Engineer: The target is an RNA-binding protein from a Planctomycetota bacterium, possibly just one domain of it: MAGSNEISRRDGLTLAQAVKAAGLAETGGQGKFIIREGQIRVNGVPETKPGAQLKVGDRIAMDGEPEWIVTE

The starting design is a nanobody, numbered sequentially along its chain: QVQLVESGGGLVQAGGSLRLSCAASGFISSSDLMAWYRQAPGKEREWVAAIVEAFGVIRYADSVKGRFTISRDNAKNTVYLQMNSLKPEDTAVYYCNVEDLGSDDDSYQYWGQGTQVTVSA

Backbone model:
């Protein structure tokens, strides 16, 4: 019930962590692979760096999956 | 080294409720992904619910939304799955899973031994 498809970055959040937490990948290794292939978009633009730090308001998307938003 | 022990399974009539527990030993960070999976006879293991407390994420499989609730008690190092309105289709061995999301190593996962849930018509 609480904020579906929202991820808090309170202590910092990388794209790889977000992809795994959101269930967009089955394993951490798969998450890094799909990021490096450009399957994950941040604010509509492919992001290929698994270690990219996410900011409040960033939107994370993958084809065929619900979009996720980064919050406080 | 983390060890996970599930409990709370059993036999229940359709429409009933059960609460599963997963007690963890060792290090469990608030940023770890804690999840429940289940496996029915002759079927592949399927994901049921997940929580990542540090990131405020709680997710459910469509088949259990509105009926199951995952929660975490950090003081007891324990994750719960409250299962309401149970159906015969929920019959399975339920497994607890913990994954460290902060490691640069490929994901570091721990699995419990499972607890049987049987829902009779």
């Amino acid at each position: 019930m609480a904020g579906s498809n929202e991820i808090s970055r309170r202590d910092g959040l990388t794209l790889a962590q977000a992809v795994k937490a959101a269930g967009l990948a089955e394993t951490g290794g798969q998450g890094k692979f799909i990021i490096r292939e450009g399957q994950i978009r941040v604010n509509g633009v492919p992001e290929t760096k698994p270690g990219a730090q996410l900011k409040v308001g960033d939107r994370i998307a993958m084809d065929g999956e619900p979009e996720w938003i980064v919050t406080e | 080294q983390v060890q996970l022990v599930e409990s709370g399974g059993g036999l229940v009539q359709a429409g009933g409720s059960l609460r599963l527990s997963c007690a963890a030993s060792g290090f469990i960070s608030s940023s770890d992904l804690m999840a429940w999976y289940r496996q029915a006879p002759g079927k592949e293991r399927e994901w049921v619910a997940a929580i990542v407390e540090a990131f405020g994420v709680i997710r459910y499989a469509d088949s259990v939304k509105g009926r199951f609730t995952i929660s975490r008690d950090n003081a007891k190092n324990t994750v719960y799955l409250q299962m309401n309105s149970l159906k015969p289709e929920d019959t399975a061995v339920y497994y607890c899973n913990v994954e460290d999301l902060g490691s640069d190593d490929d994901s570091y996962q721990y699995w419990g031994q499972g607890t049987q849930v049987t829902v009779s018509a």

How does it sit?

Analyst: The binder's CDR2 lays Phe55 against the target's Ile7, Leu13 and Gln17, with a backbone hydrogen bond to Ser8. Binder residues Val52, Val57 and Arg59 gather around the target's Ala21, the last two also reaching Trp68. Leu33 in CDR1 and Glu99 and Leu101 in CDR3 meet the target's Lys20, Glu99 through a salt bridge. All structures and outcomes here are computed, with none confirmed by experiment.

Engineer: The first step is G56R in CDR2, where glycine only grazes the target's Glu6 and Ser8. Is binding predicted to improve?

Analyst: Yes, greatly, so this becomes the parent, the best design so far and the base for further mutations. Arg56 packs against the target's Ser8. Added surface may help, but the arginine also lies near the target's like-charged Arg10, so the contacts explain the gain poorly.

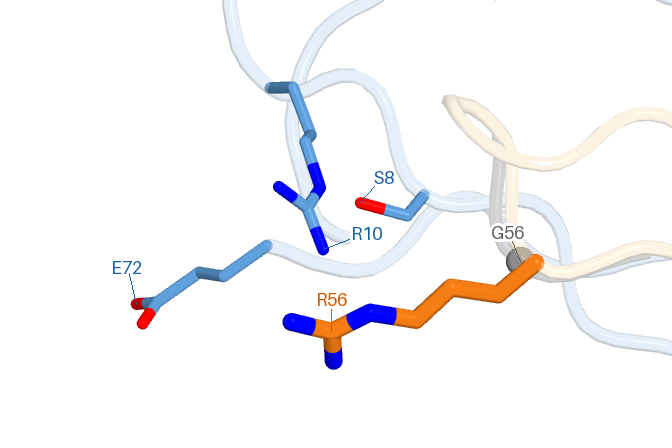
G56R near the target's Ser8, Arg10 and Glu72, with the old residue gray, the new one orange and the target blue. Throughout, dashed lines are the polar contacts of just the one model drawn; the text counts only contacts that most of the models share.

Engineer: In L33T+Q109K, Leu33 rests on the target's Lys20, while Gln109 in CDR3 has no lasting contact. Is this predicted to be the better binder?

Analyst: No, it is predicted far worse, and the parent stays. The variant has no reliable pose. Threonine may cover lysine's hydrocarbon stem less well, but either mutation could be responsible.

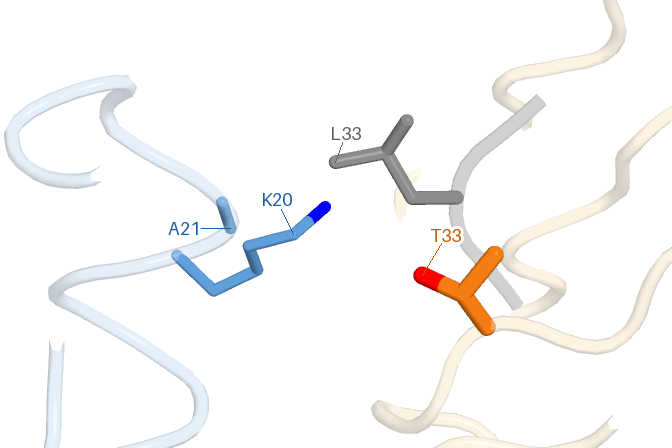
L33T beside the target's Lys20 and Ala21.

Engineer: S103P changes a CDR3 serine whose backbone hydrogen-bonds to the target's Lys32. What is the expected outcome?

Analyst: Binding is likely comparable, so the parent stands. Pro103 only brushes the target's Thr14 and Gln17, and the binder's Asp104 loses its backbone bond to Lys32. Proline restricts the backbone, apparently without finding a snug seat in this loop.

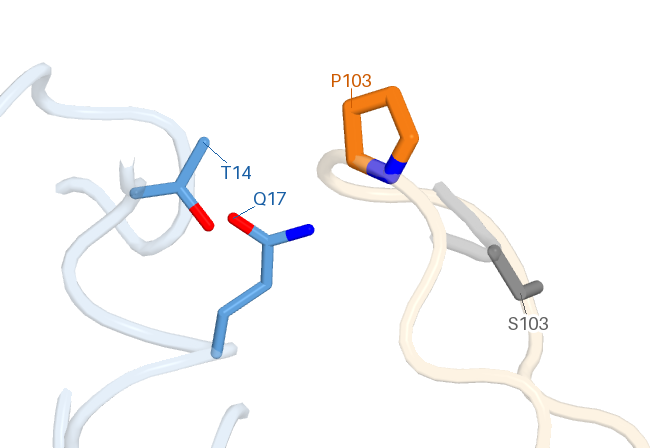
S103P near the target's Thr14 and Gln17, with the old binder laid onto the new pose.

Engineer: R56M replaces the arginine lying against the target's Ser8, close to Arg10. Does modelled binding improve?

Analyst: No, it declines sharply, and arginine stays. Met56 still packs on Ser8 and removes the like-charge pairing, so the contacts don't account for this. I infer that arginine's charged, hydrogen-bonding tip matters beyond simple packing.

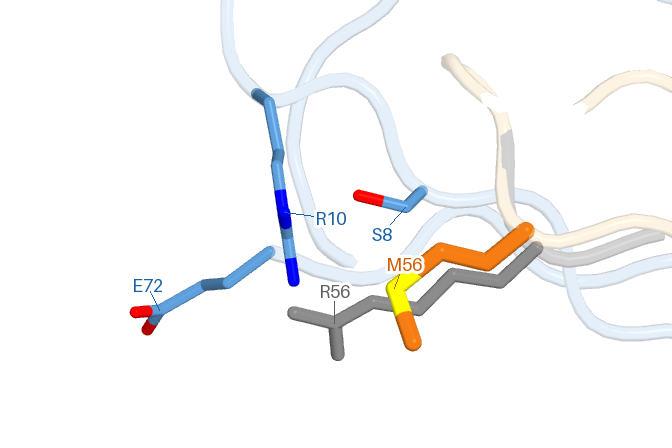
R56M near the target's Ser8, Arg10 and Glu72.

Engineer: F55W enlarges the ring that sits on the target's Ile7, Leu13 and Gln17. Is it predicted to bind better?

Analyst: No, it is predicted worse and is dropped. Trp55 keeps those contacts, packs on the target's Ser8 and hydrogen-bonds to the Gly12 backbone. More contact need not mean better fit, and the double ring may be too bulky.

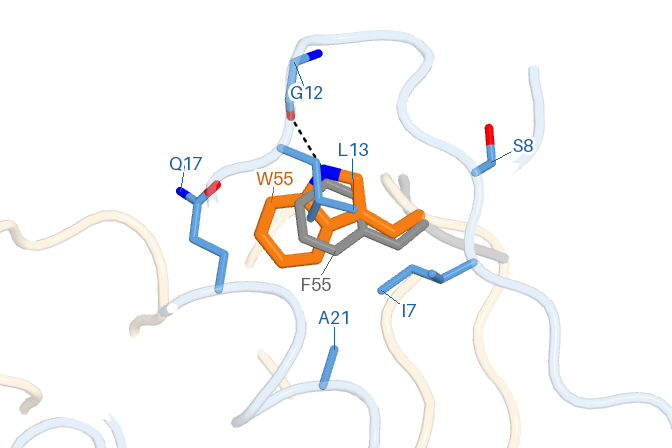
F55W among the target's Ile7, Ser8, Gly12, Leu13 and Gln17.

Engineer: F55Y+D104G changes that same phenylalanine and a CDR3 aspartate whose backbone bonds to the target's Lys32. How is it expected to compare?

Analyst: Likely about level, so neither is adopted. Tyr55 retains the packing and adds a hydrogen bond to the target's Gln17. Gly104 preserves the Lys32 bond, which needs no side chain. Both may be neutral, or their effects may cancel.

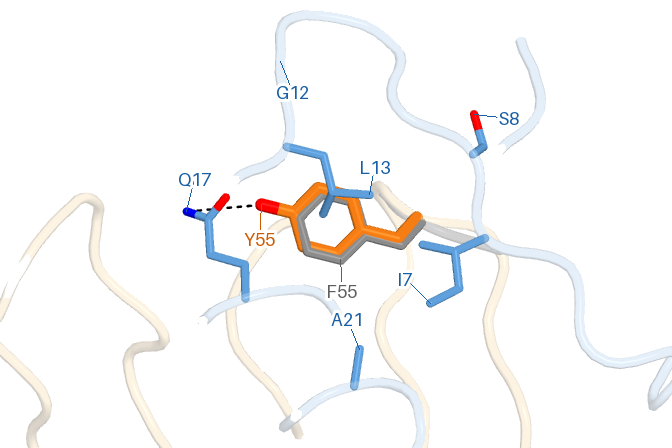
F55Y among the target's Ile7, Ser8, Leu13 and Gln17.

Engineer: In L101I+D104G, Leu101 leans on the target's Lys20, and Asp104 has that backbone bond to Lys32. Is there a predicted improvement?

Analyst: Yes, predicted binding improves, and both mutations enter the parent. Ile101 still packs on Lys20, while Gly104 now hardly meets Lys32. Isoleucine's branching near the backbone and glycine's flexibility may reshape CDR3, but this step cannot divide the credit.

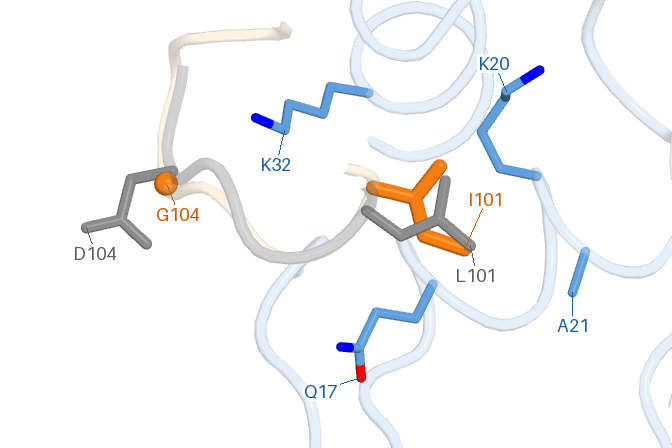
L101I+D104G near the target's Gln17, Lys20, Ala21 and Lys32.

Engineer: F55I removes the aromatic ring from the target's Ile7, Leu13 and Gln17. Is this the stronger binder in the predictions?

Analyst: No, it is predicted far weaker, with no dependable pose, and Phe55 remains. Hydrophobicity alone seems insufficient, as this patch probably needs a flat ring.

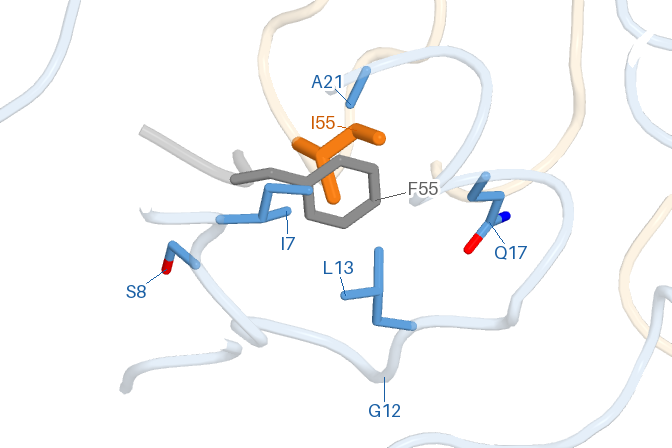
F55I with the target's Ile7, Ser8, Leu13 and Gln17.

Engineer: F55W+R56G alters both that phenylalanine and the arginine resting on the target's Ser8. What do you expect?

Analyst: Binding is likely much impaired, so the parent holds. Trp55 spreads onto the target's Ser8 and Arg9 and bonds to Gly12, while Gly56 scarcely reaches Glu6. In CDR3, Gly102 gains a backbone bond to the target's Gln17 and Ser103 loses its bond to Lys32. Both substitutions were disfavored separately, so both probably contribute.

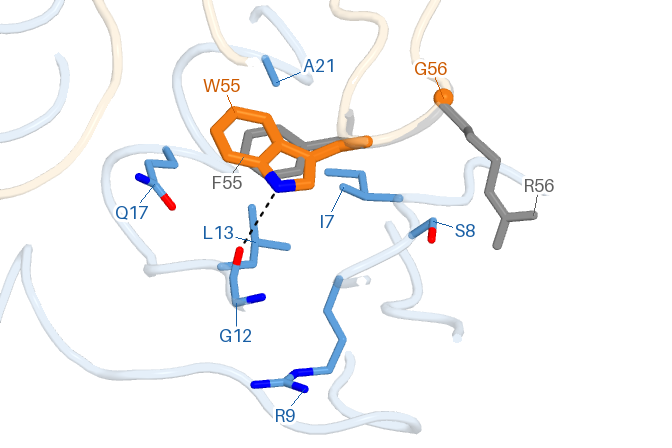
F55W+R56G near the target's Ile7, Ser8, Arg9, Gly12, Leu13 and Gln17.

Engineer: A54I+R56G changes a CDR2 alanine that skims the target's Ser8 and the arginine packed against it. Does computed binding improve?

Analyst: No, it falls steeply, and both are discarded. Ile54 packs on the target's Arg10, but Gly56 makes little contact and the binder's Ser103 again loses its Lys32 bond. Losing arginine could explain the drop, leaving isoleucine's own effect unknown.

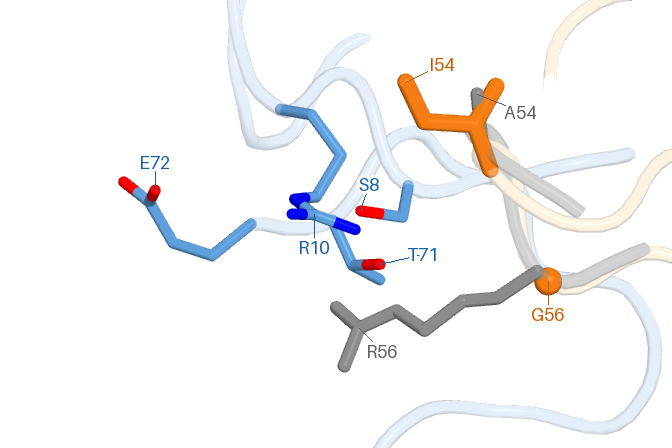
A54I+R56G near the target's Ser8, Arg10, Thr71 and Glu72.

Engineer: F55Y now comes alone, at the ring on the target's Ile7, Leu13 and Gln17. Is it predicted better?

Analyst: No, it is predicted comparable, so phenylalanine stays. Tyr55 keeps the packing and the Ser8 backbone bond, and again hydrogen-bonds to Gln17. That bond may merely repay the cost of taking the hydroxyl out of water.

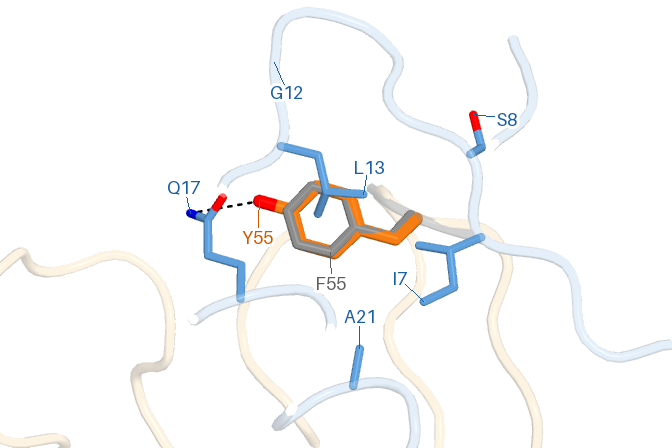
F55Y among the target's Ile7, Ser8, Leu13 and Gln17.

Engineer: In V57D+E99D, Val57 packs against the target's Ile7, Ala21 and Trp68. Glu99 pairs with Lys20 and hydrogen-bonds to the Gly28 backbone. What is the expected result?

Analyst: Likely far worse, with no trustworthy pose, so the parent is unchanged. Asp57 would put charge on a hydrophobic patch, and the shorter Asp99 might not reach its partners. Either could be enough.

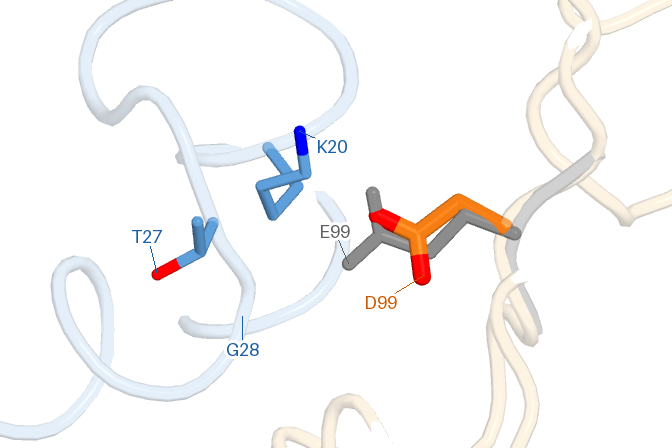
E99D near the target's Lys20, Thr27 and Gly28, with the variant laid onto the earlier design's pose.

Engineer: S103P returns, now with Ile101 and Gly104 around it. Ser103 has its backbone bond to the target's Lys32. Is binding predicted to improve on this parent?

Analyst: Yes, it is, and proline is carried forward. Pro103 nestles against the target's Thr14, Pro50 and Gly51, and the binder's Asp105 gains a salt bridge with the target's Arg36. This mutation made little difference earlier, so the altered neighbors presumably let the ring find its seat.

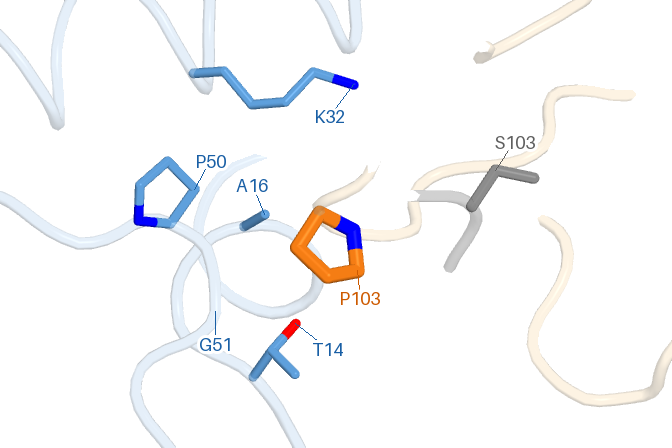
S103P near the target's Thr14, Pro50 and Gly51, with the old binder laid onto the new pose.

Engineer: I101L restores leucine where isoleucine now contacts the target's Gln17 and Lys20. Is that the better predicted binder?

Analyst: No, it is predicted much worse, and Ile101 is retained. Leu101 packs only on Lys20, and the binder's Pro103 loses Thr14, Pro50 and Gly51. This isolates isoleucine's value in the present loop, where its shape probably helps position the proline.

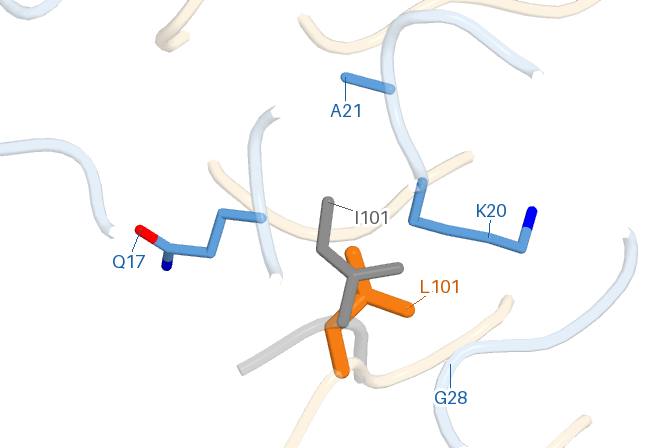
I101L near the target's Gln17, Lys20, Ala21 and Gly28.

Engineer: F55W comes up on this parent, where Phe55 covers the target's Ile7, Ser8, Leu13 and Gln17. How should it fare?

Analyst: Binding is likely heavily impaired, so the parent stays. Trp55 adds the target's Ala21 and the Gly12 bond, and the binder's Glu99 packs on Lys20, but Pro103 leaves its seat. The larger ring may shift the whole binder at CDR3's expense.

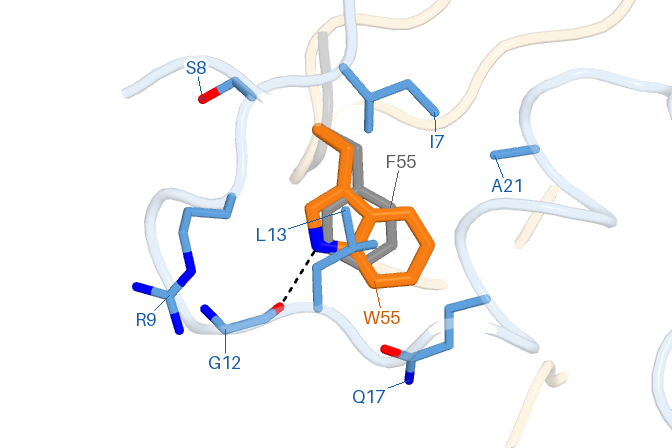
F55W among the target's Ile7, Ser8, Gly12, Leu13, Gln17 and Ala21.

Engineer: D106N removes a CDR3 charge that has no persistent target contact. Does modelled binding improve?

Analyst: No, it is on a par, and Asp106 stays. Asn106 also finds no regular partner, which suggests this charge matters little.

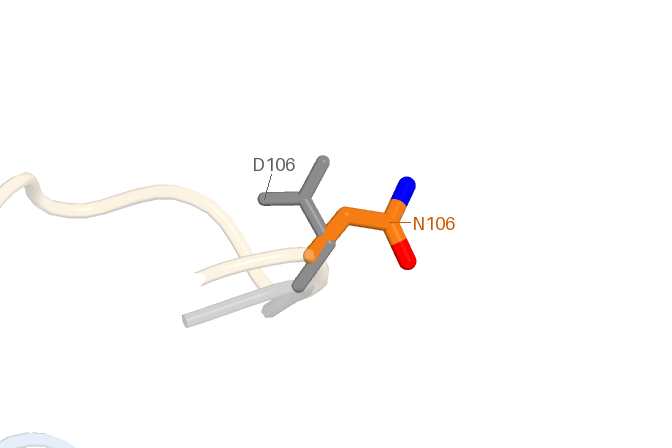
D106N, with no target residue close enough to be drawn.

Engineer: L33A+R56G trims the leucine on the target's Lys20 and the arginine on Ser8. Is it predicted to be better?

Analyst: No, it is predicted worse, and neither is kept. Ala33 and Gly56 make only glancing contact with the target's Lys20 and Arg10, respectively. Lost packing may contribute, but with arginine gone too, Leu33's share is unresolved.

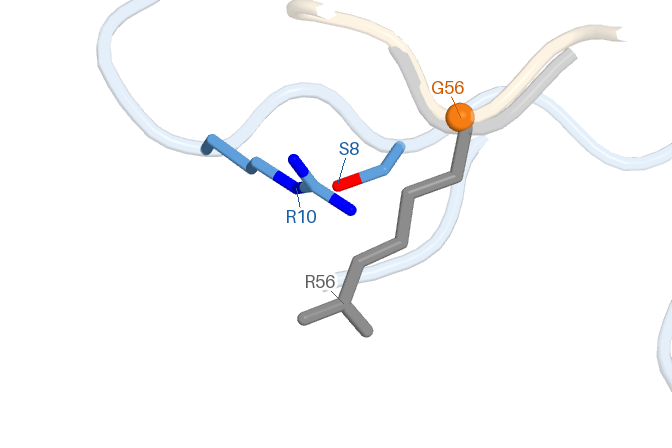
R56G near the target's Ser8 and Arg10.

Engineer: D105E lengthens the CDR3 acid that pairs with the target's Arg36. What is expected relative to the parent?

Analyst: Binding is likely comparable, so Asp105 remains. Glu105 forms the same salt bridge, suggesting that a flexible arginine accommodates either length.

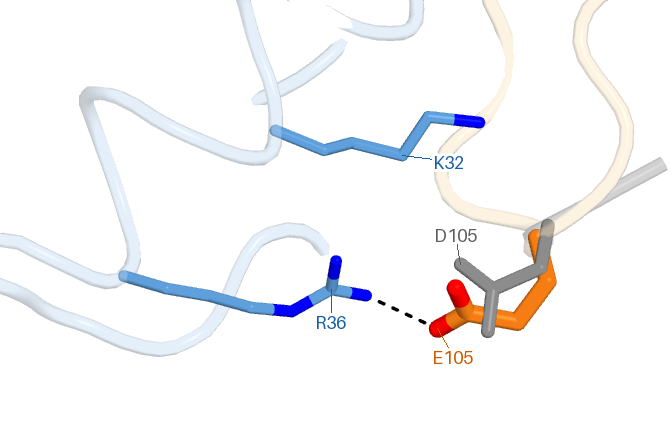
D105E near the target's Lys32 and Arg36.

Engineer: Which design is best overall?

Analyst: The one carrying G56R+L101I+S103P+D104G, with a confidently modelled interface and far better predicted binding than the start.

Its sequence is: QVQLVESGGGLVQAGGSLRLSCAASGFISSSDLMAWYRQAPGKEREWVAAIVEAFRVIRYADSVKGRFTISRDNAKNTVYLQMNSLKPEDTAVYYCNVEDIGPGDDSYQYWGQGTQVTVSA

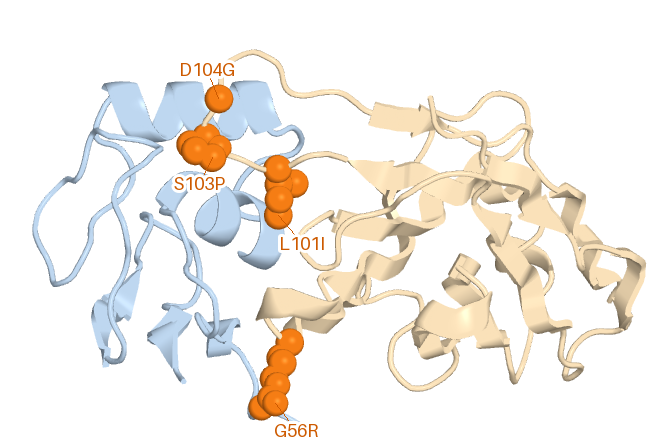
The whole final complex, with the target pale blue, the binder pale orange and side chains that differ from the start as orange spheres.

Engineer: What does this target want from a binder?

Analyst: In CDR2, the predictions favor a single aromatic ring at 55, phenylalanine or tyrosine, over the target's Ile7, Leu13 and Gln17. They favor arginine at 56, although its contacts don't show why.

In CDR3, they favor Ile101 against the target's Gln17 and Lys20, with Pro103 seated on Thr14, Pro50 and Gly51. That proline pays off only in the loop carrying Ile101 and Gly104. Either acid at 105 pairs with the target's Arg36, and 106 tolerates losing its charge.

The best design also keeps hydrophobic Val57 by the target's Trp68, and Leu33 and acidic Glu99 at Lys20, though these were changed only in pairs. The predictions argue against tryptophan or isoleucine at 55, glycine or methionine at 56, leucine at 101, and extra local contacts that unseat the proline.